# Substitutions in a minibinder against an ArsR family regulator

The target was an ArsR family transcriptional regulator from Alphaproteobacteria.

Target sequence: MEIKELEQQAGRASALLKAMSNQSRLMILCQLHNGERSVGELEKIIGLSQSALSQHLARLRRDQLVKTRREAQTIYYSLNGEEAVRIIKTLYDLYCCDSRGSIVA

Starting binder sequence: PSLDEYIKDVMSLVDEEYDENAFELLIEALFNGISFFDKDDEEEKKLIKKIKEAVIEFAKEHGLDPEKEIETLKEILKEFGLDEYLNLLN

The predicted pose of the binder on its target:
């Protein structure tokens, strides 16, 4: 692997990790590990104000970690890309699993 | 909170330094309000009109071109699948 290619891959990985490093955004991403959730569902689970949640979701979407699907008057969010899915599953397994592999949500 | 309070709170909360792209992020954030305030087509129209007003007001306050920022709003509206409401932004 050429050093310039390694630098490019490290840059992509660094940007991804920076986008995830906020506690609230990481909690949101973890709630999406099993599939999509509506904005209303996330509001109930995460406990942020509507405005704060909205800004975090927009940031995640701008950073391409999540994608949206609209159905009538509901917006659903889901993880975007294999990298986000794999990293979030790993973090979930490391920090949120008990002997049943179940927490939390 | 009311729709007006939501819009003010979203437009005032910046997680990082303001830059040229911060405004676009705030517009995107406003559209999550569909899930909070959009009970039917009439409430959806009301939300979109209020977003338009907020975009125009913010542009004027910050020395930006309101017409250019409305074009940004139209692009984001399309990204959220709300093309049927583009005429509200004219």
């Amino acid at each position: 692997m050429e050093i310039k290619e390694l630098e490019q891959q490290a840059g992509r990985a660094s940007a991804l990790l920076k986008a995830m490093s906020n506690q609230s955004r990481l909690m949101i991403l973890c709630q999406l590990h099993n599939g999509e959730r509506s904005v209303g569902e996330l509001e109930k689970i995460i406990g942020l104000s509507q405005s704060a949640l909205s800004q975090h979701l927009a940031r995640l979407r701008r950073d391409q970690l999540v994608k949206t699907r609209r159905e009538a008057q509901t917006i659903y969010y889901s993880l975007n890309g294999e990298e986000a899915v794999r990293i979030i599953k790993t973090l979930y397994d490391l920090y949120c699993c008990d002997s049943r592999g179940s927490i939390v949500a | 909170p009311s729709l007006d309070e939501y819009i003010k709170d979203v437009m005032s909360l910046v997680d990082e330094e303001y830059d040229e792209n911060a405004f676009e992020l705030l517009i995107e954030a406003l559209f999550n309000g569909i899930s909070f305030f959009d009970k039917d087509d009439e409430e959806e129209k009301k939300l979109i009109k209020k977003i338009k007003e907020a975009v125009i007001e913010f542009a004027k306050e910050h020395g930006l071109d309101p017409e250019k920022e409305i074009e940004t709003l139209k692009e984001i509206l399309k990204e959220f699948g709300l093309d049927e409401y583009l005429n509200l932004l004219n």

All structures and binding outcomes here were computed predictions, not laboratory measurements.

## Round 1: S35T, F36M, F80V

The S35T/F36M/F80V variant was predicted to bind far more weakly than the starting design, which remained the current lead. Binder Ser35 and Phe36, in helix 2, had covered target Val39, while binder Phe80, in helix 4, had rested against target Arg61 and Ile75. The variant could not be placed reliably, leaving the cause unresolved.

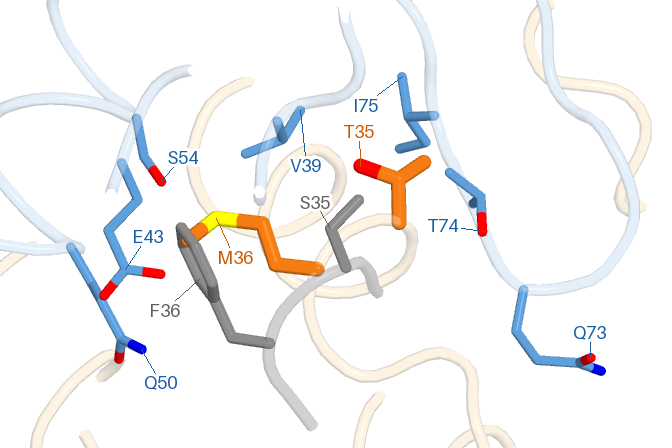
F36M and S35T laid onto the earlier pose, with old side chains gray, new ones orange, and target residues including Val39, Gln50 and Ile75 blue. Each close-up shows one of several predicted models, with close polar atoms joined by dashes; the text counts only contacts that most of the models share.

## Round 2: L25I, D38V

By the model's reckoning, L25I/D38V was a stronger binder, and it became the current lead. In helix 2, binder Ile25 kept leucine's contacts with target Ala58 and Arg59 and also reached Arg62, which gained a salt bridge to binder Glu24. Binder loop residue Val38 met target Gln73, as aspartate had. Fuller engagement of Arg62 may have helped, though neither substitution was tested alone.

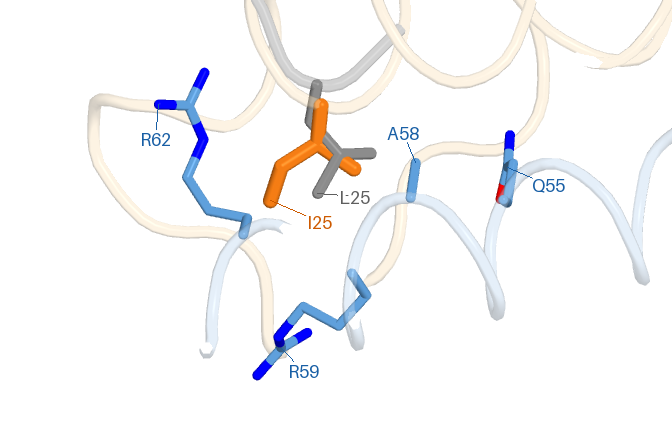
L25I with target Ala58, Arg59 and Arg62.

## Round 3: L13A, E44Y, L82P

L13A, E44Y and L82P left a weaker predicted binder than the current lead. At target Arg70, binder Tyr44 replaced a salt bridge with a hydrogen bond and packing, and binder Pro82 lost leucine's contact. Binder Ala13 lost a backbone hydrogen bond to target Gln55. Proline may also have disturbed helix 5.

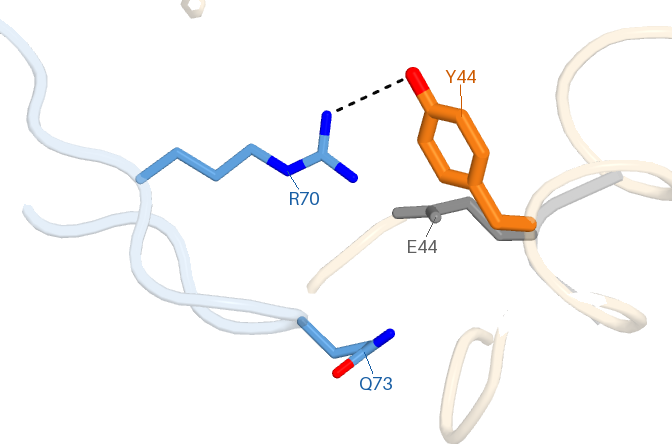
E44Y with target Arg70 and Gln73.

## Round 4: Y6F, S35V, E44M

With Y6F, S35V and E44M, predicted binding moved sharply downward from the current lead. Lacking a hydroxyl, binder Phe6 kept its packing but lost the hydrogen bond to target Ser54. Uncharged binder Met44 let go of target Arg70, and binder Asn32 stopped packing against target Tyr77. These losses apparently outweighed binder Val35's added contact with target Ile75.

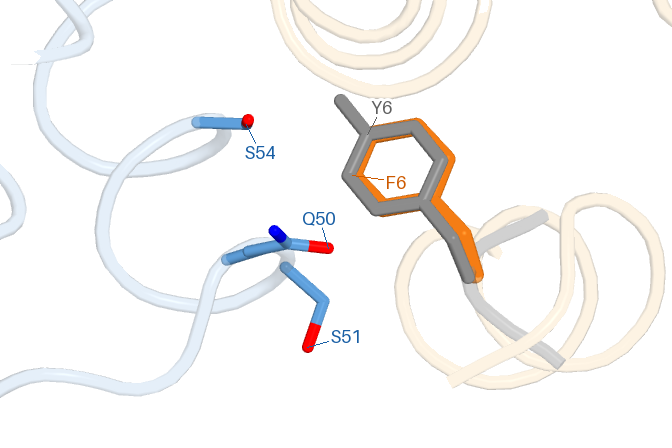
Y6F with target Gln50, Ser51 and Ser54.

## Round 5: D9Y, E28L, F36Y

In predicted binding, D9Y/E28L/F36Y greatly underperformed the current lead. Binder Leu28 lost glutamate's salt bridge and packing with target Arg61. Binder Tyr36 lost contact with target Glu43, perhaps because its hydroxyl fitted poorly. Binder position 9 only grazed the target in either form.

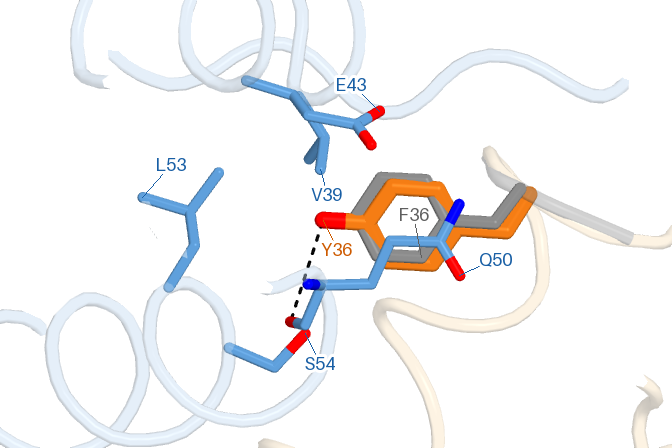
F36Y with target Val39, Glu43 and Gln50.

## Round 6: L13M, E17D, E24Q

When L13M, E17D and E24Q were modeled, the complex was about as stable as with the current lead, which was retained. The binder's shorter Asp17 lost salt bridges to target Arg25 and Arg59, and its neutral Gln24 merely lay against target Arg62. Binder Met13 traded a backbone hydrogen bond for packing at target Gln55. The salt bridges were apparently dispensable or compensated.

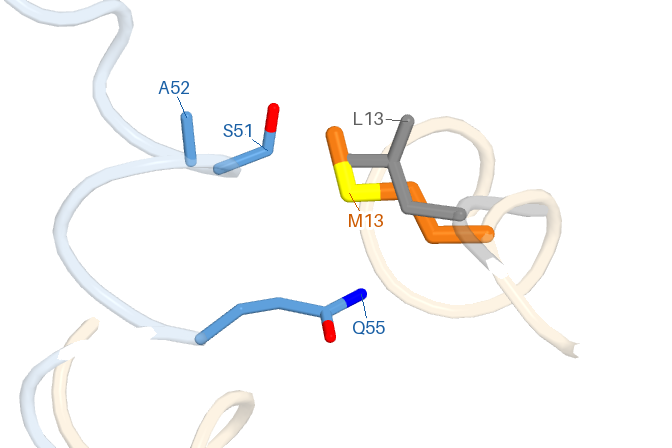
L13M with target Ser51, Ala52 and Gln55.

## Round 7: E24R, E28G

Against the current lead, E24R/E28G was predicted to bind more weakly. Binder Arg24 put a positive charge beside target Arg62, replacing a salt bridge, and binder Gly28 had no side chain to pair with target Arg61. Binder Glu17 also lost its salt bridges. Repulsion and glycine's tendency to loosen helices could both have contributed.

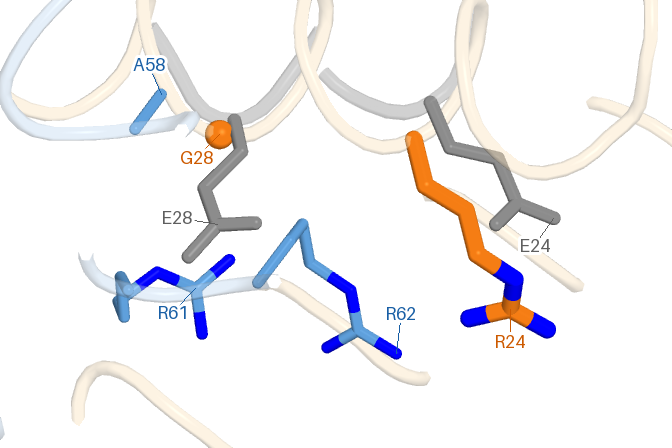
E28G and E24R with target Ala58, Arg61 and Arg62.

## Round 8: F36Y, F37H, V38N

The model judged F36Y/F37H/V38N a far weaker binder than the current lead. Binder Tyr36 again lost target Glu43, while binder His37 and Asn38 kept their predecessors' contacts. The repeat cast suspicion on tyrosine, but so small a contact change did not explain so large a drop.

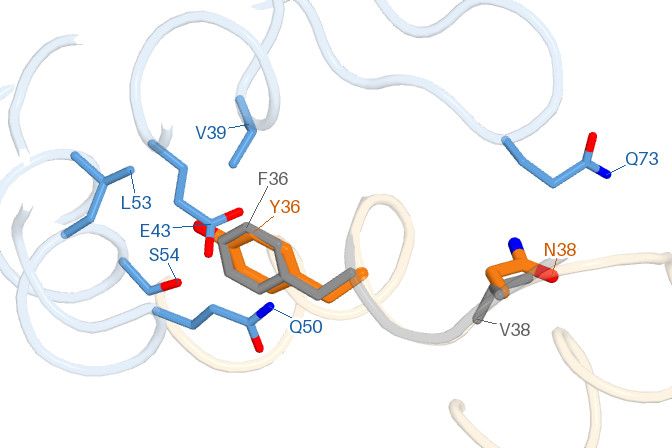
F36Y and V38N with target Val39, Glu43, Gln50 and Gln73.

## Round 9: Y6A, E24A, K39E

Y6A, E24A and K39E left predicted binding far below the current lead's, with no dependable placement. The alanines removed binder Tyr6's ring, which had covered target Gln50, Ser51 and Ser54, and binder Glu24's charge. Since that charge had been expendable in round 6 and binder Lys39 was peripheral, losing tyrosine seemed the likeliest cause.

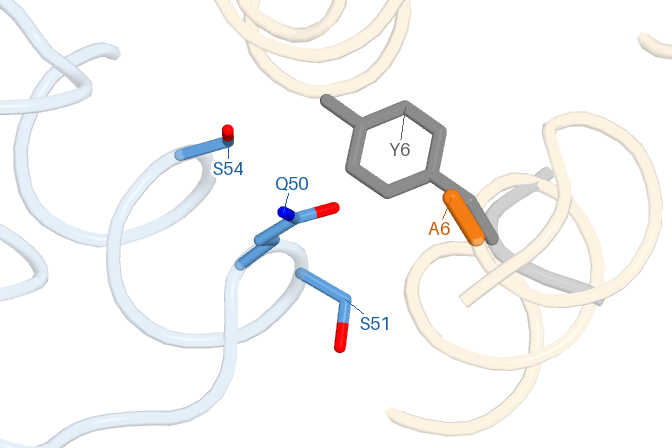
Y6A with target Gln50, Ser51 and Ser54.

## Round 10: I25V, F37L

For I25V with F37L, the direction of predicted binding was downward from the current lead. The binder's smaller Val25 still reached target Ala58, Arg59 and Arg62, and binder Leu37 stayed marginal. The effect may have been indirect, as binder Tyr6 lost packing against target Ser51 and Ser54.

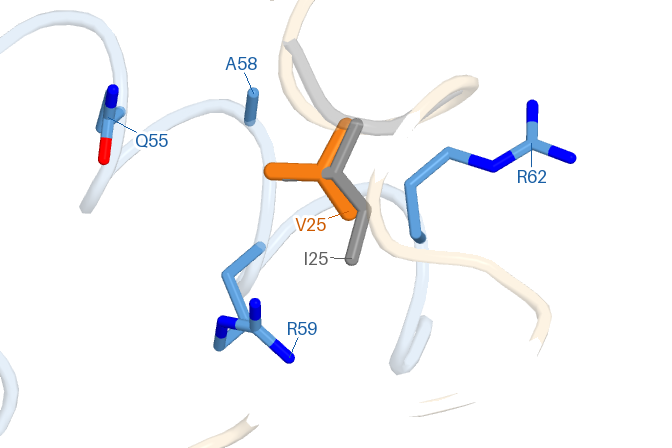
I25V with target Ala58, Arg59 and Arg62.

## Round 11: E24W, E28Q, F36T

The computed binding of E24W/E28Q/F36T fell far short of the current lead's. The binder gave up the glutamates that had paired with target Arg62 and Arg61, along with the ring that had spanned target Val39, Glu43 and Gln50. No trustworthy arrangement emerged, plausibly because helix 2 lost two footholds at once.

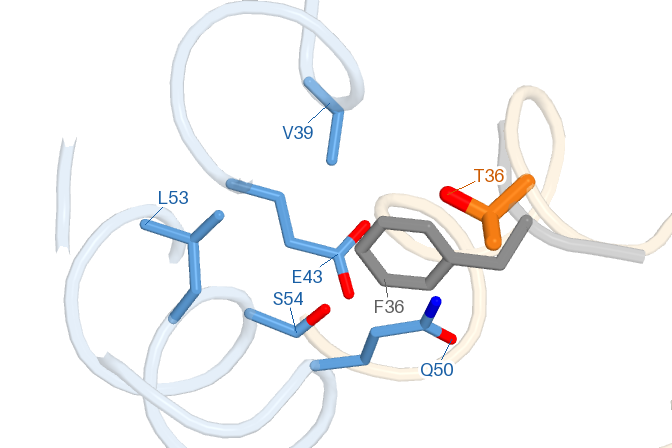
F36T with target Val39, Glu43 and Gln50.

## Round 12: L13N, V38L, L82D

When L13N, V38L and L82D were modeled, the complex was destabilized relative to the current lead. Binder Asn13 and Leu38 preserved the earlier contacts, and binder Asp82 exchanged packing for a salt bridge at target Arg70. That bridge may not have repaid the loss of leucine and of binder Asn32's hydrogen bond to the backbone of target Ser54.

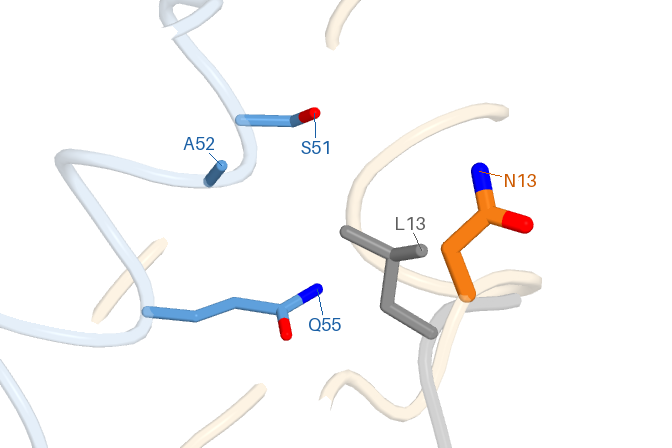
L13N with target Ser51, Ala52 and Gln55.

## Round 13: F36D, F37I, L82V

The F36D/F37I/L82V variant was expected to bind less tightly than the current lead. Binder Asp36 hydrogen-bonded to the backbone of target Gly40 but lost all of phenylalanine's packing, while binder Ile37 and Val82 kept the old contacts. Elsewhere, binder Tyr6 lost packing against target Ser54 and binder Glu17 lost its salt bridges. New hydrogen bonds to target Gln50 and Ser54 apparently did not compensate.

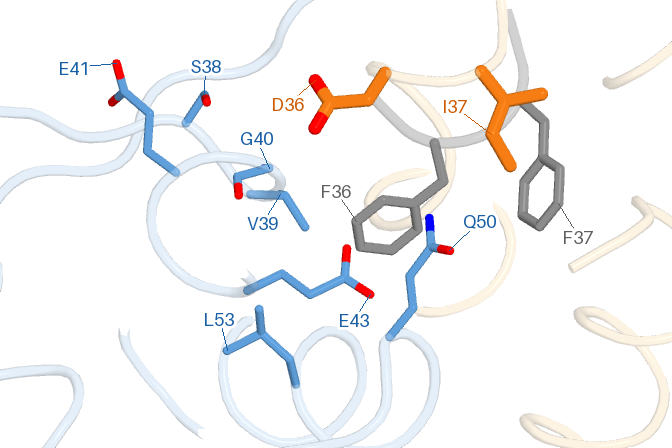
F36D and F37I with target Val39, Gly40, Glu43 and Gln50.

## Round 14: Y18T, A29K, V38N

By the model's estimate, Y18T/A29K/V38N was a much weaker binder than the current lead, and its position on the target was uncertain. Binder Ala29 had sat against target Ser54 and Gln55, where a long, charged lysine may not have fitted. Binder Tyr18 had made no lasting target contact and binder Val38 had met target Gln73, but neither replacement could be ruled out.

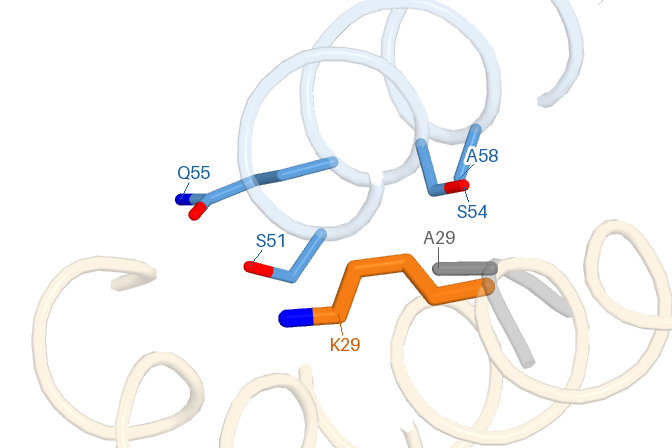
A29K with target Ser54, Gln55 and Ala58.

## Round 15: P1M, F23A, S35V

P1M, F23A and S35V made a stronger predicted binder, which became the current lead. Binder Val35 added nonpolar contact with target Ile75 while keeping Val39. Binder Met1 only brushed the target, and binder Ala23 made no consistent contact. Binder Leu13 and Glu17 gained backbone hydrogen bonds to target Arg59, possibly outweighing contacts lost at target Gln55 and Ala58.

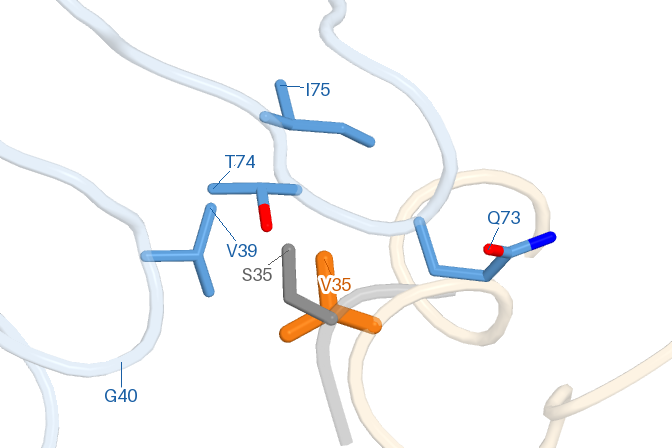
S35V with target Val39 and Ile75.

## Round 16: I34A, E44M, F80Y

With I34A, E44M and F80Y, predicted binding declined from the current lead. Binder Ala34 scarcely reached target Gln73, binder Met44 lost the salt bridge to target Arg70, and binder Tyr80 lost packing against target Ile75. Together they probably loosened the hold on the target's strands and the intervening loop.

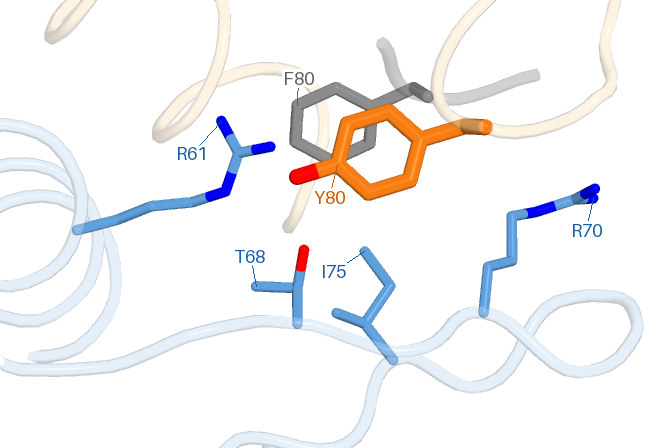
F80Y with target Arg61, Thr68, Arg70 and Ile75.

## Round 17: M1P, F31I, V35S

In predicted binding, M1P/F31I/V35S outperformed the current lead and replaced it. Binder Pro1 and Ser35 restored starting residues, giving up valine's contact with target Ile75, which binder Ile31 only skimmed, like phenylalanine before it. Binder Asn32 regained packing against target Ser54 and Tyr77 and its hydrogen bond to the Ser54 backbone. This may have mattered more than binder Glu24's lost salt bridge.

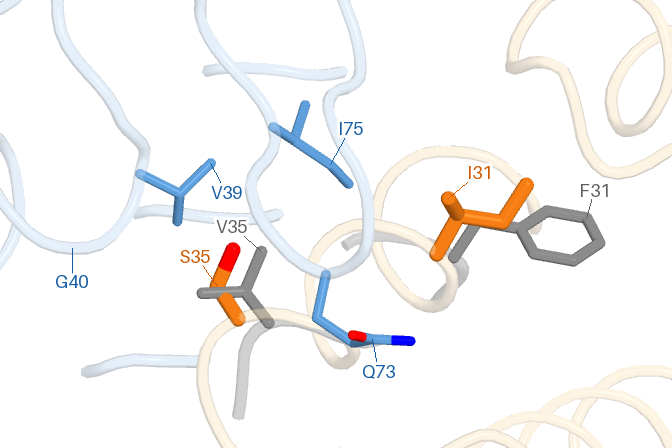
V35S and F31I with target Val39, Gln73 and Ile75.

## Round 18: L13M, I34R, F80W

When L13M, I34R and F80W were modeled, the complex was less stable than with the current lead. Binder Arg34 hydrogen-bonded to target Gln73 but lost target Ile75 and approached Arg70, probably causing repulsion. Binder Met13 lost the backbone hydrogen bond to target Arg59. Binder Trp80 kept phenylalanine's contacts and added a backbone hydrogen bond to target Arg70.

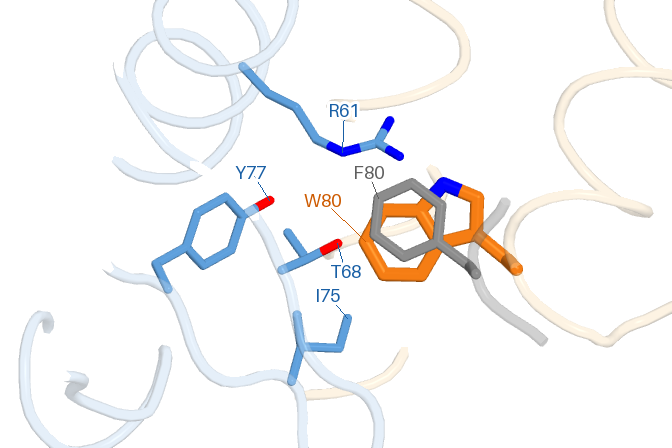
F80W with target Arg61, Thr68 and Ile75.

## Round 19: I25Y, E28V, F37Y

The I25Y/E28V/F37Y variant and the current lead were predicted to bind about equally, so the lead stood. Binder Val28 lost salt bridges to target Arg61 and Arg62. In possible compensation, binder Glu24 paired with target Arg61, binder Tyr25 added target Ala58, and binder Tyr37 hydrogen-bonded to target Gln50.

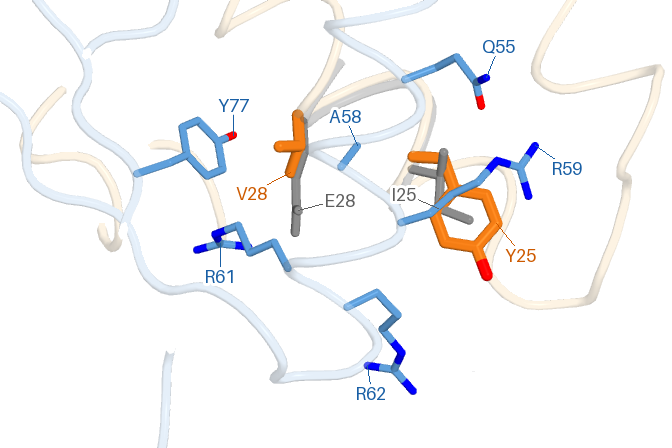
E28V and I25Y with target Ala58, Arg59, Arg61 and Arg62.

## The final design: F23A, L25I, F31I, D38V

The round 17 design was the best overall, with a confidently modeled interface and far better predicted binding than the start.

Final binder sequence: PSLDEYIKDVMSLVDEEYDENAAEILIEALINGISFFVKDDEEEKKLIKKIKEAVIEFAKEHGLDPEKEIETLKEILKEFGLDEYLNLLN

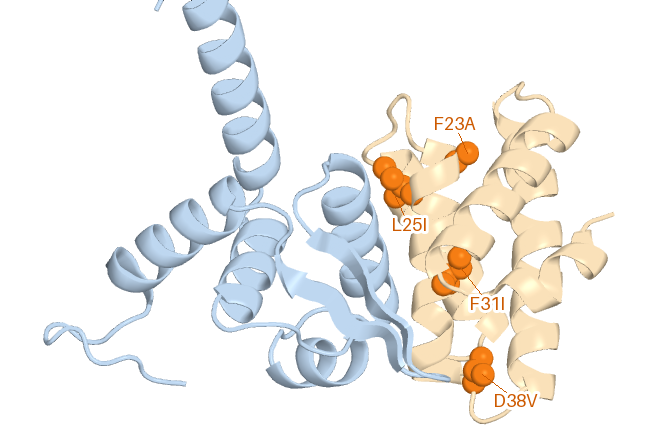
The final complex, with the target pale blue, the binder pale orange, and side chains differing from the start as orange spheres.

Because substitutions always came in groups, preferences at single positions remained inferences. The predictions favored two aromatic anchors on the binder: Tyr6, hydrogen-bonded to target Ser54, and Phe36, across target Val39, Glu43 and Gln50. Every variant replacing either fared worse, even with a similar ring. Nearby, they favored a small residue at binder position 29 and a polar Asn32 bonded to target Ser54 and Tyr77.

Nonpolar binder side chains supported these anchors: Ile25 against target Arg59 and Arg62, Ile34 and Phe80 against target Ile75, and Leu82 against target Arg70. The target's arginines also suited acidic partners, most consistently binder Glu44, whereas the salt bridges of binder Glu17, Glu24 and Glu28 could be lost in some combinations. Binder position 35 accepted serine or valine.

The predictions argued against positive charge near target Arg62 or Arg70, lysine at binder position 29, and glycine or proline in the binder's contacting helices.